# Fitting a nanobody to the UPF0235 protein EPN55_01985

The surface this nanobody covers on EPN55_01985, a UPF0235 protein from Gammaproteobacteria, has three main parts: the N-terminal tail, a strand and turn rich in charged residues, and a loop leading into a short helix near the C-terminus.

Target: MDACALSTDAWWRRDGADIVLQVLVQPRASRERFGEVVGDRIKVSLTAAPVEGAANEALRAFLAKQFGVPKSRVLLESGETGRRKRVRIEGPTKLPSALGAAG

Starting nanobody: EVQLVESGGGLVQPGRSLTLSCAASGFTVDKYSMTWYRQAPGKQRELVAFIVGKIAVAADSVKGRFTISRDNAKNSIYLQMNSLRPEDTALYYCAAQPIRRGRDGESTEYWGQGTQVTVSS

Predicted starting complex, target first:
Amino acid sequence: MDACALSTDAWWRRDGADIVLQVLVQPRASRERFGEVVGDRIKVSLTAAPVEGAANEALRAFLAKQFGVPKSRVLLESGETGRRKRVRIEGPTKLPSALGAAG
Amino acid sequence: EVQLVESGGGLVQPGRSLTLSCAASGFTVDKYSMTWYRQAPGKQRELVAFIVGKIAVAADSVKGRFTISRDNAKNSIYLQMNSLRPEDTALYYCAAQPIRRGRDGESTEYWGQGTQVTVSS
Repeated sequence: MDACALSTDAWWRRDGADIVLQVLVQPRASRERFGEVVGDRIKVSLTAAPVEGAANEALRAFLAKQFGVPKSRVLLESGETGRRKRVRIEGPTKLPSALGAAG
Repeated sequence: EVQLVESGGGLVQPGRSLTLSCAASGFTVDKYSMTWYRQAPGKQRELVAFIVGKIAVAADSVKGRFTISRDNAKNSIYLQMNSLRPEDTALYYCAAQPIRRGRDGESTEYWGQGTQVTVSS
């Protein structure tokens, strides 16, 4: 049985000990949560104002809690400006149920 | 050549247990990030559990019921599934990825054909 590379358009992928996420940030929400999957991204609702630094910090804090890591292990790899972001979670110790969310 | 062969799936009643096995060849399981995924028809792939180094993590949806483990002597990983529910019905895949971080966007992950688990009365 040959092993195959599991390369998909999913909103998340494993990378060694890490998980890499593609997210679409929605600020000014009433609560923080994972939302629906749209294409290759998952919506992440944040209560922060749509100010770039505040939204990025809120995203980092939310994901840190969801994956059981300190904020310093949540790395914004692209999308520092704008709502579409690629985020690396270094060494997660929790796996939120959103990782099975339907697209 | 890398090969991953899953076994242990089957039809079981709710509340019962199964142990899935994944035998690896072409690499040593303790030098890779080893993962169990599952996918039900028409649904997105779900990350069930992974083990890398000394860290074993199960998804919140199965935490407390499923446990991943590694046996280096048999070059295998296992998924112990307890208290099975109908929503656990899926094709379960073993996957392997080197622990090295690749270039941006690069990720080669090897996986087997999967083993079917069906939980039904």

All structures and outcomes here come from computation, and none from measurement. Numbering runs sequentially along each chain, without an antibody scheme. Residues belong to the nanobody unless marked as the target's.

## Around target Arg14

The first mutant is F50A+A58V+I99L+Y110W. Phe50 rests against target Arg14, Pro92 and Leu95, while the other three only graze the target. The calculation strongly disfavors the set and gives no reliable complex. Shrinking Phe50 may leave a cavity, but no single replacement can be blamed.

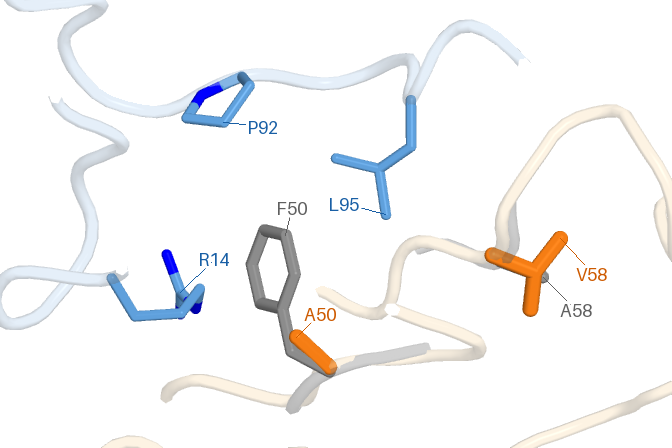
F50A and A58V overlaid on the earlier pose, with old side chains gray, new ones orange, and target Arg14, Pro92 and Leu95 blue. In every panel, a dashed line is a polar contact in that particular model; the text goes by what most predictions agree on, which may be fewer bonds.

T35Q+Q97L, also made from the start, replaces Thr35, which brushes target Arg14, and Gln97, which hydrogen-bonds to the backbone of target Arg14, Asp15 and Gly16. It is predicted to weaken binding greatly, and no convincing pose emerges. Leucine's side chain cannot make those bonds, which may contribute.

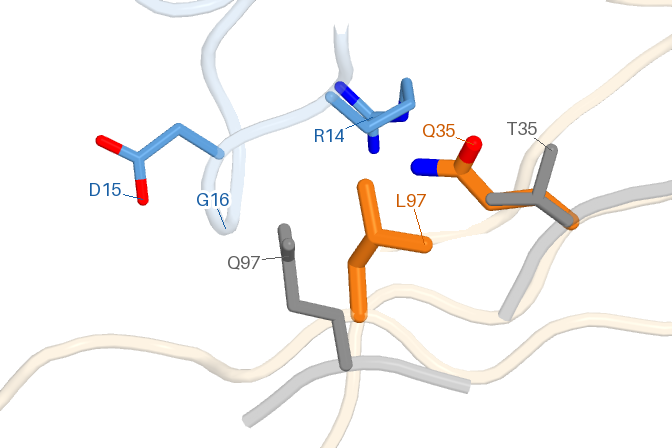
Q97L and T35Q overlaid on the earlier pose, beside target Arg14, Asp15 and Gly16.

F50Q+E106Y changes the same Phe50 ring along with Glu106, which lightly touches target Arg13. This pair is computed to be favorable and becomes the best design so far. Gln50 packs only against target Leu95, and Tyr106 finds no steady partner. The pose shifts, however, bringing Thr35 onto target Arg14, Gln44 onto target Ala102 and Leu47 onto target Leu95, so the benefit may come from that resettling.

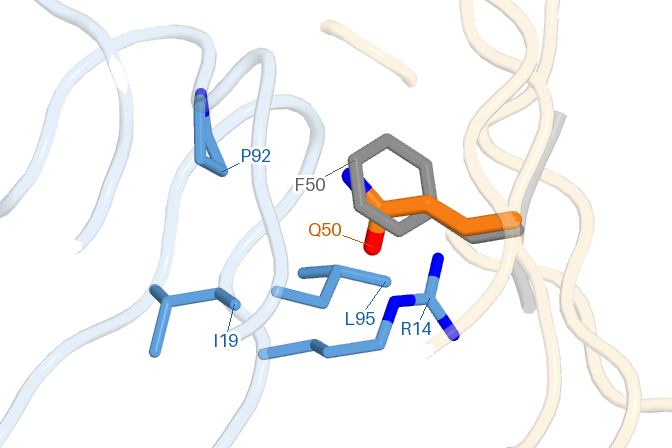
F50Q with target Arg14, Ile19, Pro92 and Leu95.

## CDR2 and CDR3 on either side

K54R+A59W alters Lys54, which has no lasting contact, and Ala59, which just reaches target Leu95. The mutant is expected to reduce affinity sharply. It cannot be placed with confidence, so contacts offer no explanation.

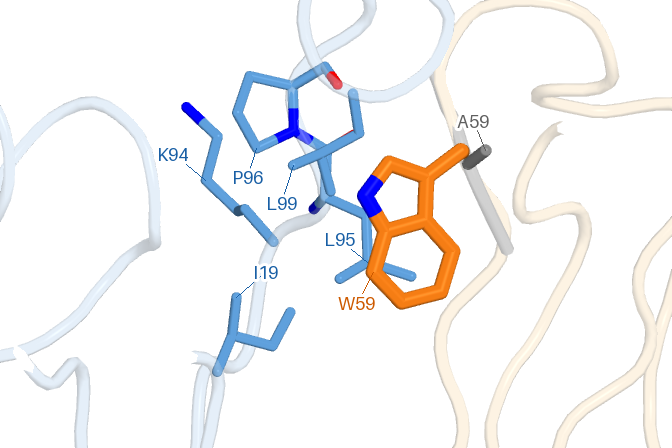
A59W overlaid on the earlier pose, near target Ile19, Lys94, Leu95, Pro96 and Leu99.

Next comes S33Y+R101G+Y106F+S107E. Ser33 hydrogen-bonds to target Arg14 and Gly16, Arg101 forms salt bridges with target Asp18 and Glu90, and Ser107 bonds to target Asp15, while Tyr106 is free. These replacements are predicted to destabilize the complex severely, leaving its geometry uncertain. Removing a positive charge and adding a negative one near acidic residues is a plausible cause, as is crowding at position 33.

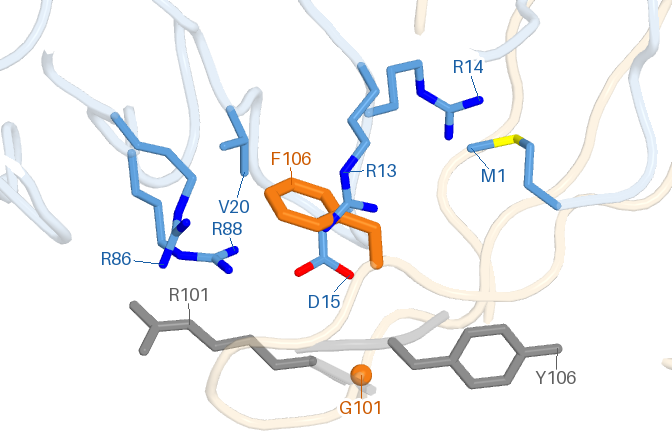
Y106F and R101G overlaid on the earlier pose, with target residues including Arg13, Asp15 and Arg88.

In T35W+V57S+A95Y, the original Thr35 bonds to target Arg14, Val57 lies along target Thr93, Lys94 and Leu95, and Ala95 has no steady contact. The result is computed to be highly unfavorable, with no dependable pose. Two added aromatic rings may not fit, and serine offers less nonpolar surface than valine.

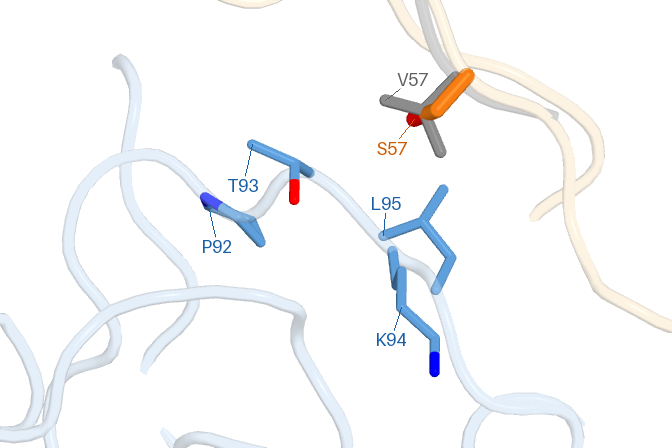
V57S overlaid on the earlier pose, against target Pro92 through Leu95.

I55Y+G102Y+E109D involves Ile55, packed against target Thr93, Gly102, grazing target Asp15, and Glu109, salt-bridged to target Arg14. It too is heavily disfavored by the calculation. The shorter aspartate might miss the arginine, though without a trustworthy structure that is a guess.

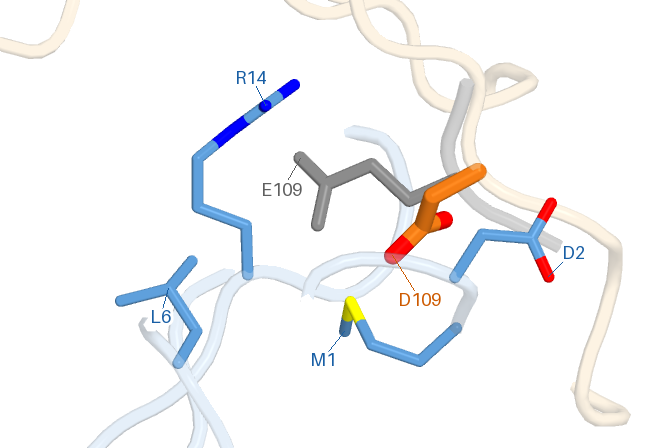
E109D overlaid on the earlier pose, with target Met1, Asp2, Leu6 and Arg14.

## The loop around target Leu95

D30S+Q50F+G53N+A59W is again built on F50Q+E106Y. Asp30 and Gly53 make no steady contact, Gln50 leans on target Leu95, and Ala59 skims it. This mutant is predicted to strengthen binding and is carried forward.

The restored Phe50 covers target Arg14, Pro92 and Leu95 again. Trp59 spreads over target Leu95, Ser97 and Gly100 and hydrogen-bonds to the backbone of target Pro96 and Ser97. Next door, Asp60 gains packing on target Leu95 and Ser61 bonds to target Ser97, although Thr35 loses its packing on target Arg14 and Arg101 its bridge to target Glu90. Tryptophan's broad ring and polar NH seem to suit this mix of nonpolar surface and exposed backbone. Context apparently matters, since A59W was disfavored in the mutant that had Arg54 and Gln50.

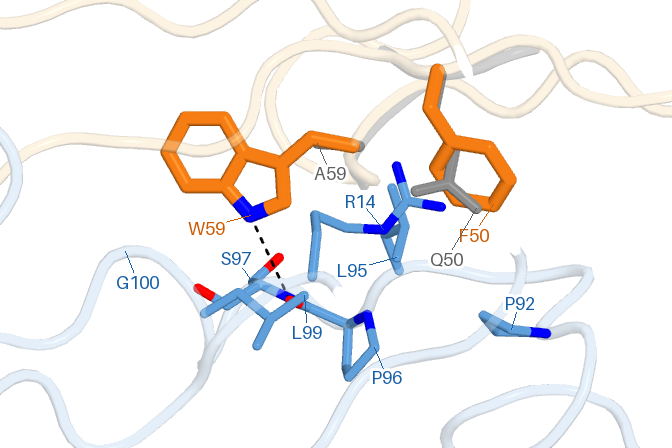
Q50F and A59W with target Arg14, Pro92, Leu95, Pro96, Ser97, Leu99 and Gly100.

V57M+A58V enlarges Val57, which lines target Thr93 through Leu95, and Ala58, at the edge of target Leu95. It is expected to reduce affinity substantially. Met57 trades target Lys94 for Pro92, and Val58 adds little. Trp111 gains packing on target Cys4, but Ser61 loses its bond to target Ser97, suggesting that the extra bulk disturbs the fit along the loop.

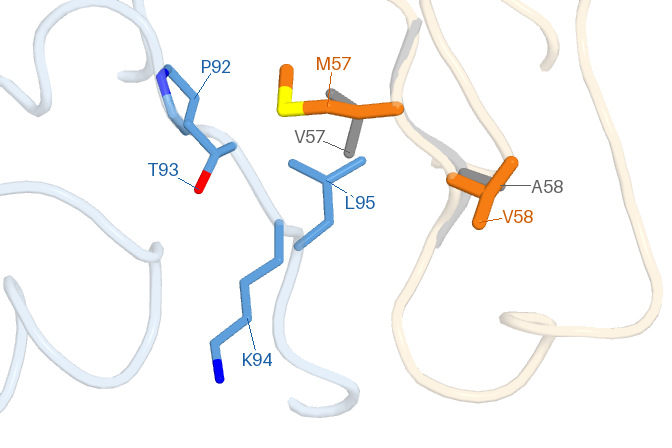
V57M and A58V beside target Pro92 through Leu95.

Of the residues replaced in K54R+I55S+G102Y, only Ile55 now touches the target, faintly, at Pro92. The calculation favors this mutant, making it the best design so far. None of the new side chains holds a steady contact, so the interface does not explain the gain.

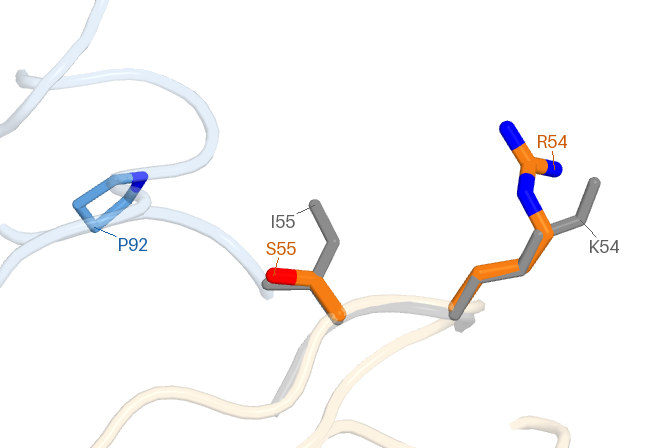
I55S and K54R near target Pro92.

## The charged turn and the C-terminal helix

S33T+Q97H+S107E changes Ser33 and Gln97, both hydrogen-bonded to target Arg14 and Gly16, and Ser107, whose backbone bonds to target Asp15. Binding is predicted to weaken greatly, and no credible pose is found. All three side chains grow, which this close polar network may not accommodate.

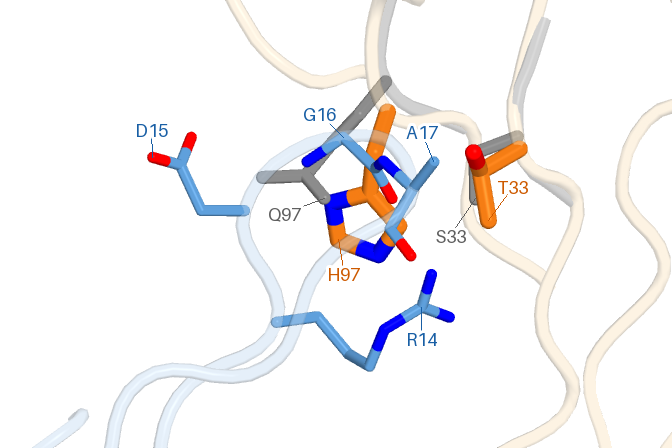
Q97H and S33T overlaid on the earlier pose, at target Arg14 through Ala17.

A56I+W59A+Y106P+T108E removes Trp59 from target Leu95, Ser97 and Gly100, and Tyr106 from target Arg13, Asp15 and Val20, where it has by now settled. Ala56 and Thr108 lack steady partners. The combination is computed to be very unfavorable. Ala59 hardly reaches target Leu95, the other new residues hold no contact, and Asp60's packing and Ser61's hydrogen bond disappear. Losing both aromatic patches is the likely cost.

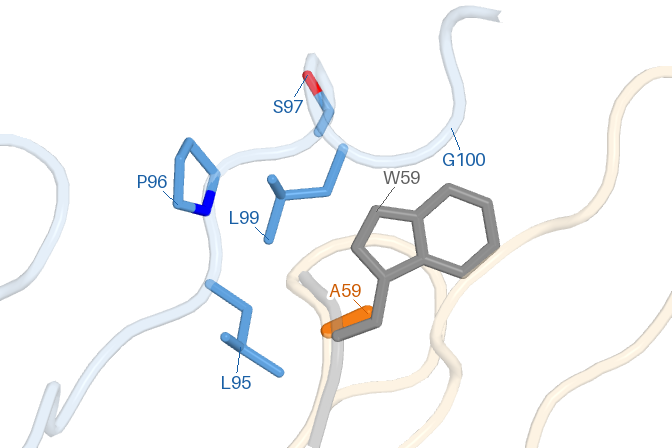
W59A with target Leu95, Pro96, Ser97, Leu99 and Gly100.

S55T+W59M+P98S replaces that same tryptophan, the unengaged Ser55, and Pro98, which brushes target Gly16. It is predicted to destabilize the complex markedly. Thr55 and Ser98 make only glancing contacts. Met59 keeps target Leu95 but loses the helix and the backbone bonds, and Asp60 and Ser61 loosen again. Hydrophobicity alone seems a poor substitute for the indole ring.

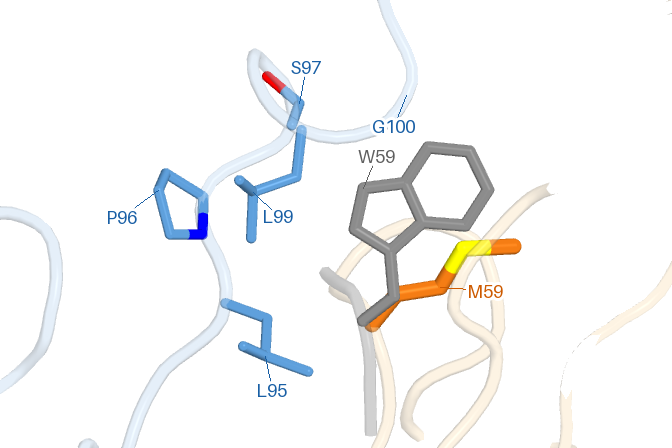
W59M with target Leu95, Pro96, Ser97, Leu99 and Gly100.

In T28S+S33A+Y106P, Thr28 has no steady contact, Ser33 bonds to target Arg14 and Gly16, and Tyr106 covers target Arg13, Asp15 and Val20. The mutant is strongly disfavored by the calculation. Ala33 still sits against target Gly16 but loses both hydrogen bonds, and Pro106 disengages. Gln97's bond to target Arg14 and Ser107's to target Asp15 also go. The missing hydroxyl, the missing ring or a proline-constrained CDR3 could each be responsible.

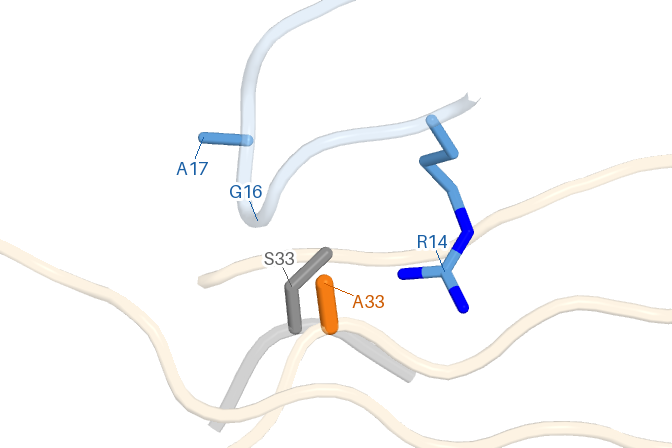
S33A with target Arg14, Gly16 and Ala17.

S55K+W59A+Y106P changes the free Ser55, Trp59 at the target's helix and Tyr106 on its strands. Affinity is expected to fall steeply. Lys55 and Ala59 merely graze the target's loop, and Pro106 has no steady partner. Gains elsewhere, including a salt bridge from Arg103 to target Asp18, apparently cannot make up for the two rings.

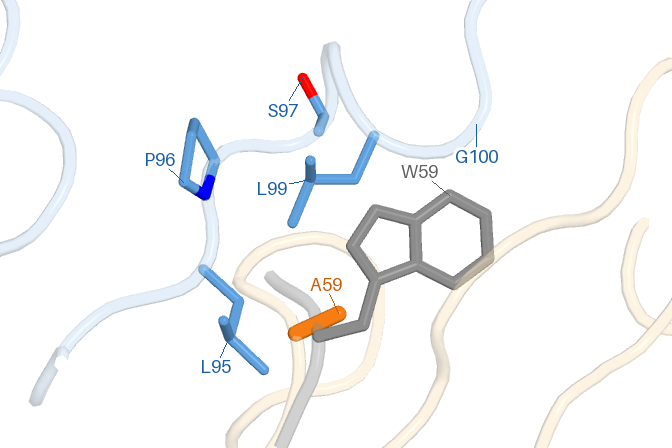
W59A beside target Leu95, Pro96, Ser97, Leu99 and Gly100.

S33R+V57L+R101H+Y110D affects Ser33 at the target's turn, Val57 on its loop, Arg101, now paired with target Asp15 and Asp18, and Tyr110, which has no lasting contact. It is computed to be highly unfavorable and yields no reliable pose. Arg33 would put bulk and positive charge beside target Arg14, and a mostly neutral histidine would probably give up the salt bridges.

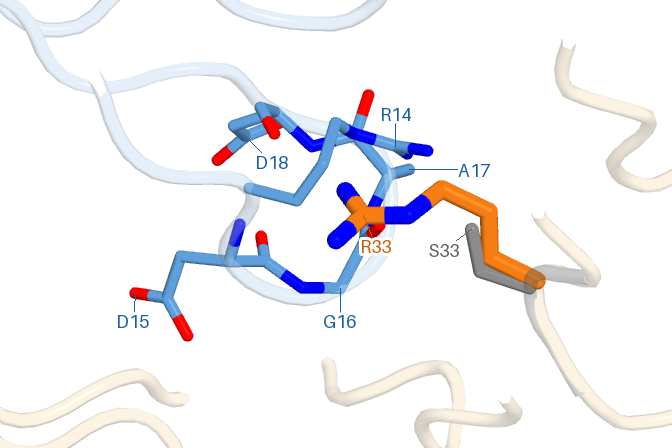
S33R overlaid on the earlier pose, beside target Arg14 through Asp18.

## The whole interface

The best design overall is the one produced by K54R+I55S+G102Y. Relative to the start it carries D30S+G53N+K54R+I55S+A59W+G102Y+E106Y, and it is predicted to bind far more strongly.

Final nanobody: EVQLVESGGGLVQPGRSLTLSCAASGFTVSKYSMTWYRQAPGKQRELVAFIVNRSAVAWDSVKGRFTISRDNAKNSIYLQMNSLRPEDTALYYCAAQPIRRYRDGYSTEYWGQGTQVTVSS

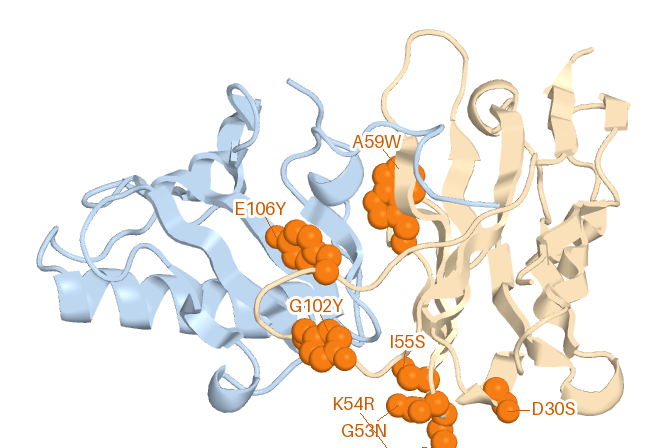
The final complex, with the target pale blue, the nanobody pale orange and side chains that differ from the start as orange spheres.

Around target Leu95, the predictions favor broad nonpolar packing from Leu47, Phe50, Val57 and Trp59, with hydrogen bonds from Trp59, Asp60 and Ser61. Position 50 has some latitude, since glutamine also appears in a favored mutant.

Along target Arg14 through Asp18, they favor a close polar fit: small hydroxyl side chains at 33 and 35, Gln97 bonding to the backbone, and positive Arg101 facing the aspartates. Tyr106 adds an aromatic face on the adjoining strands.

The changes to avoid, as far as these combined replacements can show, are shrinking Trp59, putting proline at 106, replacing Ser33, Val57, Gln97 or Arg101, enlarging Thr35, and placing glutamate at 107 beside target Asp15.